The starting design was a helical minibinder of 93 residues, set against an HMA domain-containing protein from Bacillota.

Target: MGCCSSKREGHTAAAGAGDGVVTTQVRAAGMSCQHCVMAIKKSVGNLPGVKDVNVDLATGLVTVAHSATGPDREAIRGAIREAGYEPED

Starting binder: SRRRVRRLFRRIMRRLERYRRESERVRRRENELLALYEEVMRIESERLLRRIGEYAQDFLDYLEENPDMTAEEAEAALADFLYRIRNLIRRAR

Co-folded model of the target and the binder:
């Protein structure tokens, strides 16, 4: 059968959803080198309830894994501004 | 706090000196840095000066931790530093 059953692998669930972990993504302008990655990880990572921060320079996306009672989107955006960059969304 | 910021900017400029002969782009960014320095030295807000000092210390540490970077990499890191400082100043208004 040429009909692939790989749709089961395409089933994407947020990592840590069963542990009360939420993932929030914010796009930011001005991120051009590794220096900005360290700055953003430090600022956002200091927010209460943040578990992990990933920064993708190619897309400008900041991905935050946090507790459900942790920071909301506005707090994450504020931390990005505190790091010296501009949140876009 | 102004004295600390002055010392940090001077040390940053010394670290960038090694790239000046290699790169016109670094020299241009250094001119931007000097202009920004004059603006920073006129700042009265102690809170803003402390924040600028934190950014400057981070950048100096980055330069010291990456002695092998190319002039292109140094120009990019310097551009990022300038961007961060300009945003910080603009936001404080």
């Amino acid at each position: 059968m040429g009909c692939c059953s790989s749709k089961r692998e395409g089933h994407t669930a947020a990592a840590g959803a069963g542990d009360g972990v939420v993932t929030t993504q914010v796009r930011a302008a001005g991120m051009s080198c590794q220096h900005c990655v360290m700055a953003i990880k430090k600022s956002v990572g200091n927010l209460p309830g943040v578990k992990d921060v990933n920064v993708d320079l190619a897309t400008g996306l900041v991905t935050v894994a946090h507790s459900a009672t942790g920071p909301d989107r506005e707090a994450i955006r504020g931390a990005i501004r505190e790091a010296g960059y501009e949140p876009e969304d | 706090s102004r004295r600390r910021v002055r010392r940090l900017f001077r040390r940053i400029m010394r670290r960038l000196e090694r790239y000046r002969r290699e790169s016109e782009r670094v020299r241009r960014r250094e001119n931007e840095l000097l202009a920004l320095y004059e603006e920073v030295m006129r700042i009265e807000s102690e809170r803003l000066l402390r924040r600028i000092g934190e950014y400057a210390q981070d950048f100096l540490d980055y330069l010291e931790e990456n002695p092998d970077m190319t002039a292109e990499e140094a120009e990019a890191a310097l551009a990022d530093f300038l961007y961060r400082i300009r945003n910080l100043i603009r936001r404080a208004r």

The binder rested on its third and fourth helices, which met two stretches of the target, Gly30 to His35 and Arg81 to Glu86. From helix 3, Arg51 and Tyr55 reached the target's Glu82, while Phe59 and Tyr62 lay against its His35. From helix 4, Asp80, Tyr83 and Arg84 gathered around the target's Tyr85, and Asn87, Arg90 and Arg91 continued the interface beyond it.

All structures and outcomes here come from computation, not experiment. Each trial mutated the baseline, meaning the best design so far, and was compared with it.

## Trial 1: Position 80

Asp80→Glu lengthened a helix 4 side chain that packed against the target's Cys33 and Tyr85 and hydrogen-bonded to His35 and Tyr85. The variant was a poorer predicted binder and could not be placed on the target with confidence. Since the charge was unchanged, the extra methylene may have carried the carboxylate past its partners.

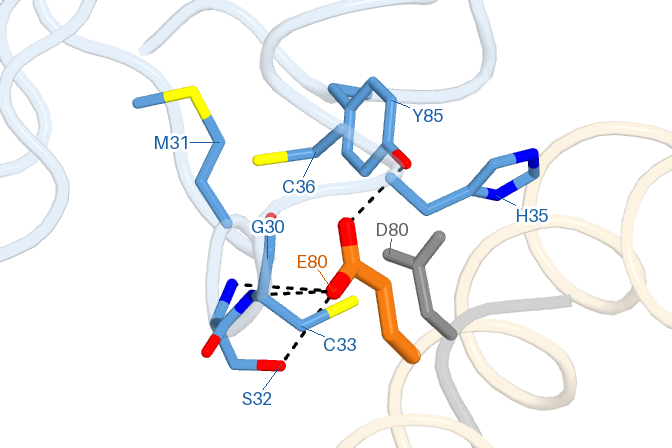
Asp80→Glu near the target's Cys33, His35 and Tyr85, with the old side chain in gray, the new one in orange and target residues in blue. These views use one predicted model apiece and draw its polar contacts as dashes; the discussion ignores those that don't recur across predictions.

## Trial 2: Aromatics and charges

Tyr55→His/Phe59→His/Asp80→Val/Arg91→Tyr touched both helices. Tyr55 had hydrogen-bonded to the target backbone at Glu82 and Gly84, Phe59 had lain on His35, Asp80 had bonded to His35 and Tyr85, and Arg91 had rested against the similarly charged Arg81. Computed binding went down, and no reliable pose emerged. Valine cannot make aspartate's side-chain hydrogen bonds, though any of the four changes could have contributed.

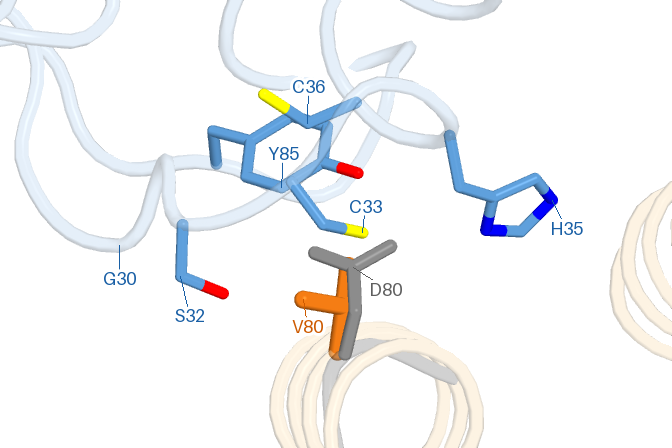
Asp80→Val, laid onto the baseline pose, near the target's Cys33, His35 and Tyr85.

## Trial 3: Four polar side chains

Arg51→Asn/Tyr55→Asp/Asp80→Thr/Arg84→His altered Asp80 along with Arg51's salt bridge to the target's Glu82, Tyr55's backbone bonds, and Arg84's bond to the backbone of Ala83. The calculation disfavored the set and left its placement uncertain. Shorter side chains probably struggled to reach the target backbone, and Asp55 may have repelled the target's Glu82.

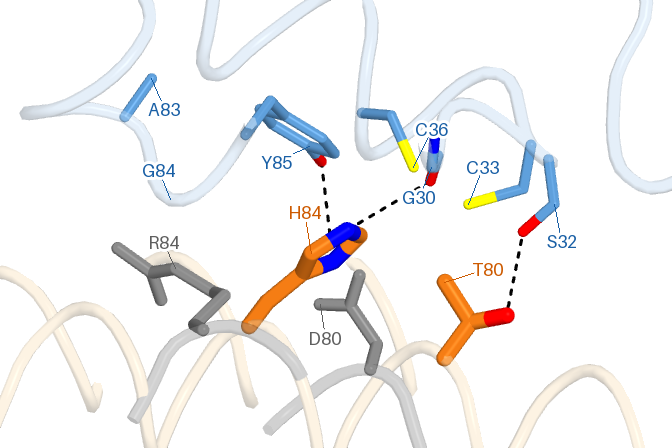
Arg84→His and Asp80→Thr near the target's Cys33, Ala83, Gly84 and Tyr85.

## Trial 4: Positions 62 and 84

Tyr62→Glu/Arg84→Thr replaced a ring that packed on the target's His35 and an arginine that lay along Gly84 and Tyr85. The pair was predicted to destabilize the complex. There was no dependable pose to inspect, but both replacements offer less surface for packing.

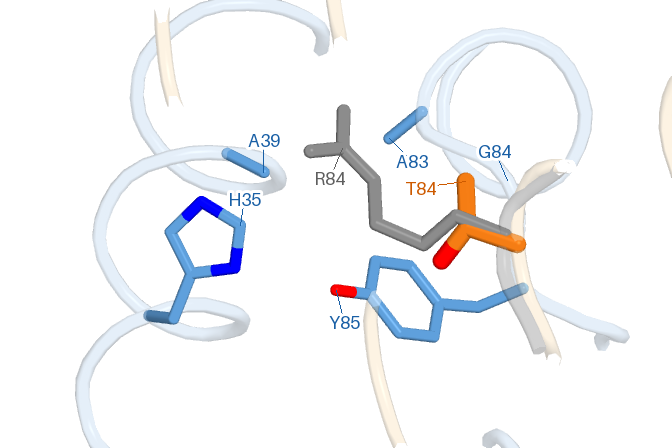
Arg84→Thr, overlaid on the baseline pose, beside the target's Ala83, Gly84 and Tyr85.

## Trial 5: Position 76

Ala76→Glu changed a helix 4 residue that only grazed the target's Ser32 and Cys33. It was predicted to be neutral, and the baseline stayed. The glutamate found no lasting partner on the target, so its charge presumably remained in solvent.

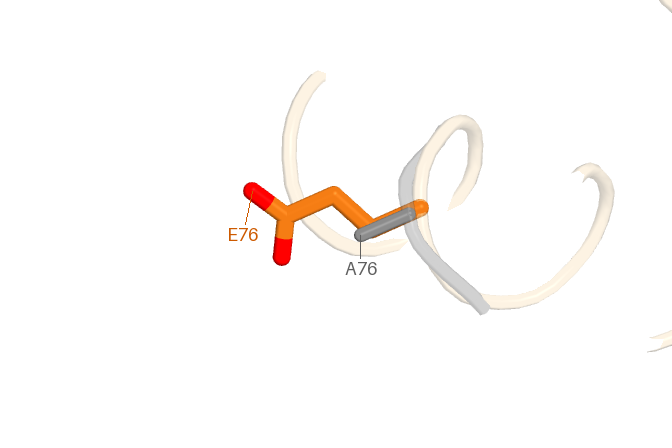
Ala76→Glu, with no target residue close enough to be drawn.

## Trial 6: Two serines

In Asp58→Ser/Arg91→Ser, the aspartate had brushed the target's His35 and Lys42, and the arginine had packed on Arg81. The result was a poorer predicted binder with no well-defined pose. Removing the like charge beside the target's Arg81 was not enough here, perhaps because serine also gave up the packing, or because Asp58 mattered more than its light contact suggested.

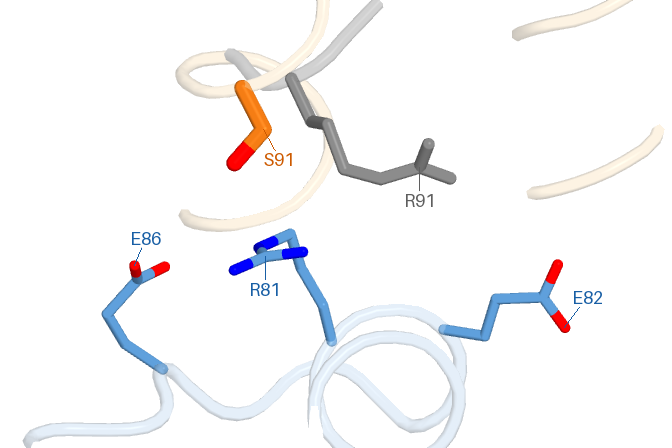
Arg91→Ser near the target's Arg81, Glu82 and Glu86.

## Trial 7: Two alanines

Ala77→Thr/Ala79→Gln enlarged two helix 4 residues, the first just within reach of the target's Cys33 and the second without a steady partner. Computed binding went up, and both mutations entered the baseline. Thr77 now packed against the target's His35, while Gln79 still made no consistent contact. The added packing is a plausible cause, although neither mutation was tested alone.

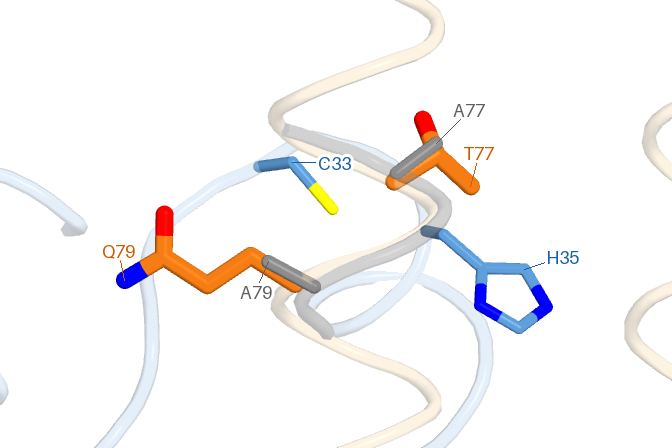
Ala77→Thr and Ala79→Gln with the target's Cys33 and His35.

## Trial 8: Position 80 again

Asp80→Leu put a nonpolar side chain in place of the carboxylate that bonded to the target's His35 and Tyr85. This was predicted to be strongly deleterious, and the binder lost its clear placement. Leucine branches much as aspartate does, so shape alone seems insufficient. Together with the glutamate result, this suggests a site that needs both polarity and short reach.

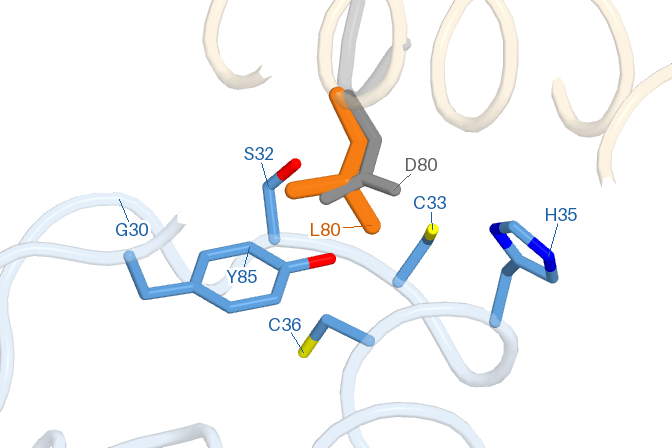
Asp80→Leu, superposed on the baseline pose, near the target's Cys33, His35 and Tyr85.

## Trial 9: Two tyrosines

Tyr62→His/Tyr83→His swapped out rings that packed on the target's His35 and Met38, and on its Gly30 and Tyr85, respectively. Computed binding fell sharply, with no trustworthy pose. Histidine is smaller and more polar than tyrosine and may have covered these surfaces poorly.

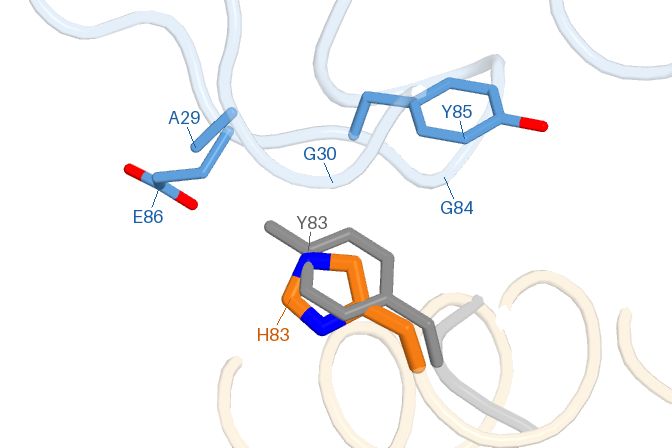
Tyr83→His near the target's Ala29, Gly30 and Tyr85.

## Trial 10: Both ends of the interface

Tyr62→Leu/Asn66→Phe/Ala76→Leu/Arg91→Gln changed Tyr62 on the target's His35 and Met38, a loop asparagine with no steady contact, and the alanine near Ser32. It also replaced Arg91, which by now packed on the target's Arg81, bonded to its backbone and formed a salt bridge with Glu86. The calculation favored the combination, which became the baseline.

Leu62 packed on the target's His35 and Cys36, Phe66 on His35, and Leu76 on Ser32, while Gln91 only skimmed Arg81 and Glu86. The binder's Asp58, Thr77 and Asp80 let go of His35, and Asp80 instead bonded to the backbone of the target's Ser32 and Cys33 and packed on Cys36. The new hydrophobic contacts and the reseated aspartate probably outweighed the losses.

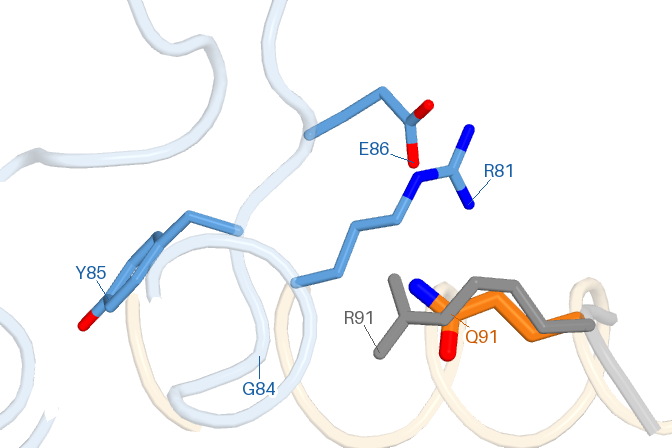
Arg91→Gln near the target's Arg81, Tyr85 and Glu86.

## Trial 11: Positions 55, 62, 76 and 84

Tyr55→Val/Leu62→Arg/Leu76→Met/Arg84→Lys replaced two residues that bonded to the target backbone between Glu82 and Gly84, plus the leucines on its His35, Cys36 and Ser32. The variant was a much poorer predicted binder, and its pose was unresolved. Valine lacks tyrosine's hydroxyl, and Arg62 brought charge to a packing site, either of which could have masked the milder swaps.

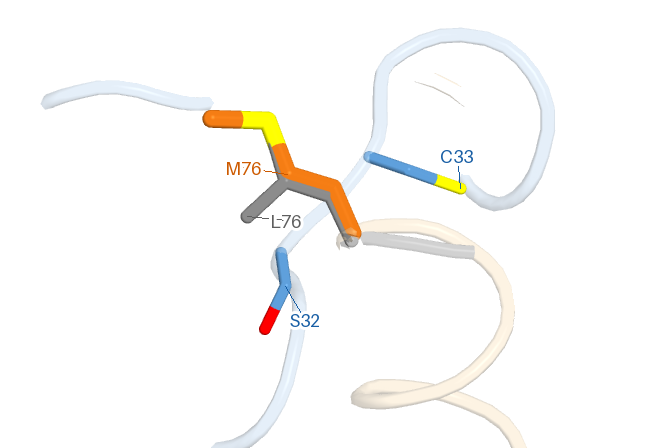
Leu76→Met, set onto the baseline pose, beside the target's Ser32 and Cys33.

## Trial 12: Positions 51, 62, 80 and 87

The mutations were Arg51→Lys/Leu62→Pro/Asp80→His/Asn87→Gly. The original residues had, in order, paired with the target's Glu82, packed on His35 and Cys36, bonded to Ser32, Cys33 and Tyr85, and bonded to the Gly84 backbone. The set was predicted to destabilize the complex severely, and no convincing pose was found. Proline and glycine both tend to weaken helices, and histidine may have been too bulky for the aspartate's niche.

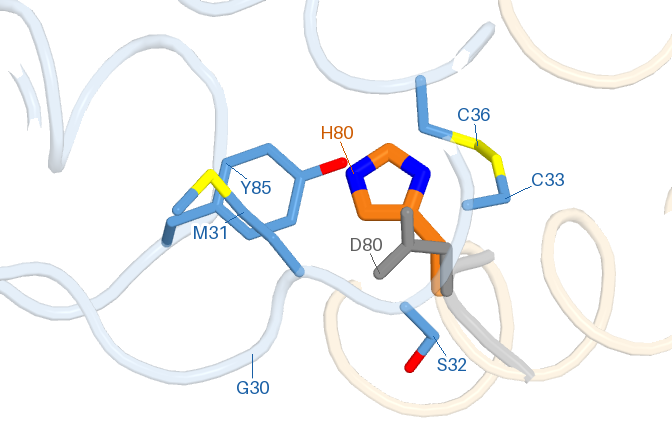
Asp80→His, placed on the baseline pose, among the target's Ser32, Cys33, Cys36 and Tyr85.

## Trial 13: Position 88

Leu88→Lys gave a positive charge to a helix 4 position that had no regular contact with the target. Computed binding rose markedly, and the lysine was carried forward. It formed a salt bridge with the target's Glu82, the likely source of the gain.

Other contacts shifted too. The binder's Asn87 and Gln91 picked up hydrogen bonds to the backbone of the target's Tyr85. Asp80 lost its bond to Cys33 but added one from its own backbone to Ser32.

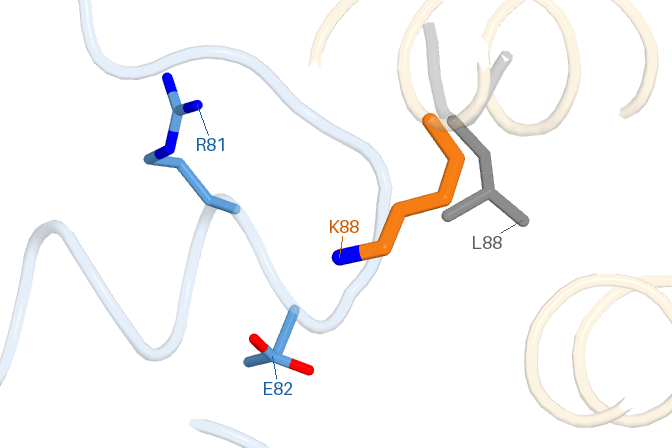
Leu88→Lys near the target's Arg81 and Glu82.

## Trial 14: Position 55

Tyr55→Asn shortened the helix 3 residue that packed on the target's Ala83 and Gly84 and bonded to the backbone at Glu82 and Gly84. The calculation strongly disfavored it and could not settle on a pose. Asparagine can form hydrogen bonds, but it probably lacked the reach and flat packing surface of tyrosine.

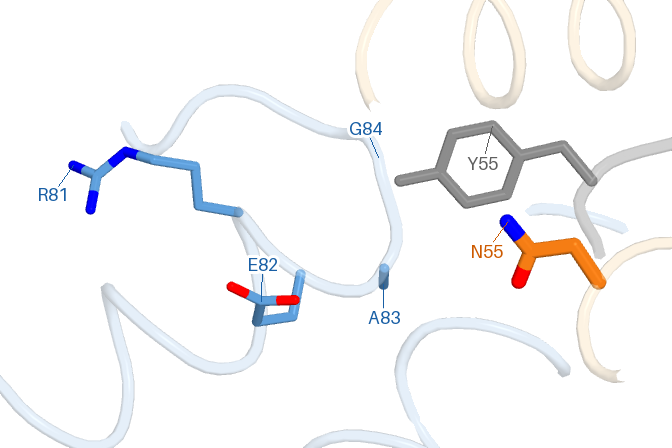
Tyr55→Asn near the target's Glu82, Ala83 and Gly84.

## Trial 15: Two reversions

Phe66→Asn/Leu76→Ala restored two starting residues. Phe66 had packed on the target's His35, and the backbone of Leu76 had bonded to Ser32. Reverting them was predicted to be highly deleterious. Asn66 made no steady contact, Ala76 only grazed the target's Ser32 and Cys33, and the binder's Gln79 and Asp80 lost their packing and hydrogen bonds to Ser32. One or both larger side chains apparently helped seat this end of the binder.

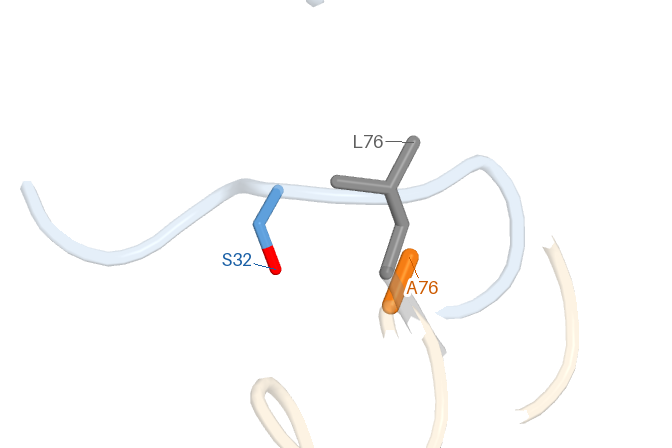
Leu76→Ala beside the target's Ser32.

## Trial 16: Positions 84 and 91

Arg84→Val/Gln91→Phe removed the arginine's bond to the target's Ala83 backbone and the glutamine's bonds to the Tyr85 backbone and Glu86. Computed binding dropped steeply, leaving the pose in doubt. Neither new side chain can donate a hydrogen bond, which may have left these polar groups unpaired.

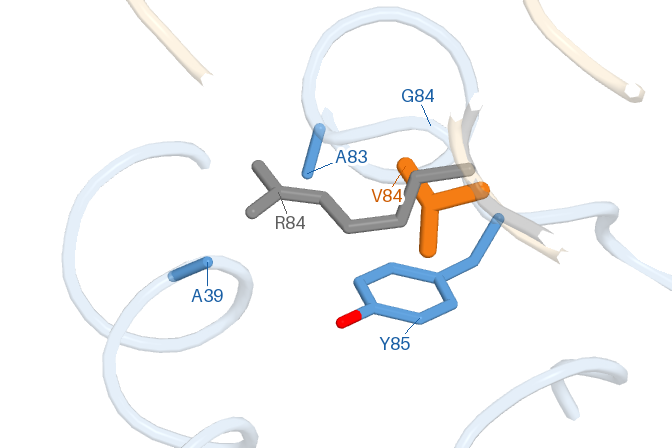
Arg84→Val, mapped onto the baseline pose, near the target's Ala83, Gly84 and Tyr85.

## What the target wants

The best design came from trial 13 and carried Tyr62→Leu/Asn66→Phe/Ala76→Leu/Ala77→Thr/Ala79→Gln/Leu88→Lys/Arg91→Gln. It was a far better predicted binder than the start, with a confidently modelled interface.

Final binder: SRRRVRRLFRRIMRRLERYRRESERVRRRENELLALYEEVMRIESERLLRRIGEYAQDFLDLLEEFPDMTAEEAELTLQDFLYRIRNKIRQAR

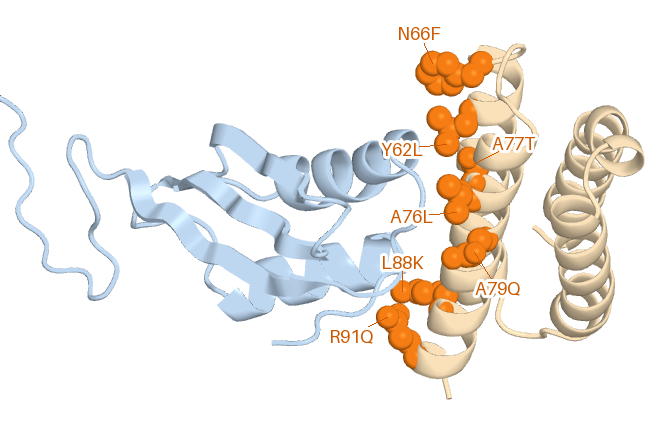
The final complex, with the target in pale blue, the binder in pale orange and side chains that differ from the start as orange spheres.

Around the target's Ser32 to Cys36, the predictions favor a short carboxylate at binder position 80, bonded to Ser32 and Tyr85. They favor flanking it with hydrophobic packing from Leu62, Phe66 and Leu76, though these arrived together and their separate contributions are unknown.

Along the target's Arg81 to Glu86, they favor a tyrosine at binder position 55 to reach the backbone and a lysine at 88 to pair with Glu82. The binder's Arg51 and Arg90 supplied further salt bridges, Tyr83 packed on the target's Gly30 and Tyr85, and Arg84, Asn87 and Gln91 bonded to the target backbone. Every variant that replaced Arg84 had lower computed binding, but always with other mutations present.

The calculations argue against lengthening Asp80 or making it nonpolar, shortening Tyr55, and shrinking positions 66 and 76 together. Less directly, they disfavor charge at position 62 and proline or glycine in the contacting helices.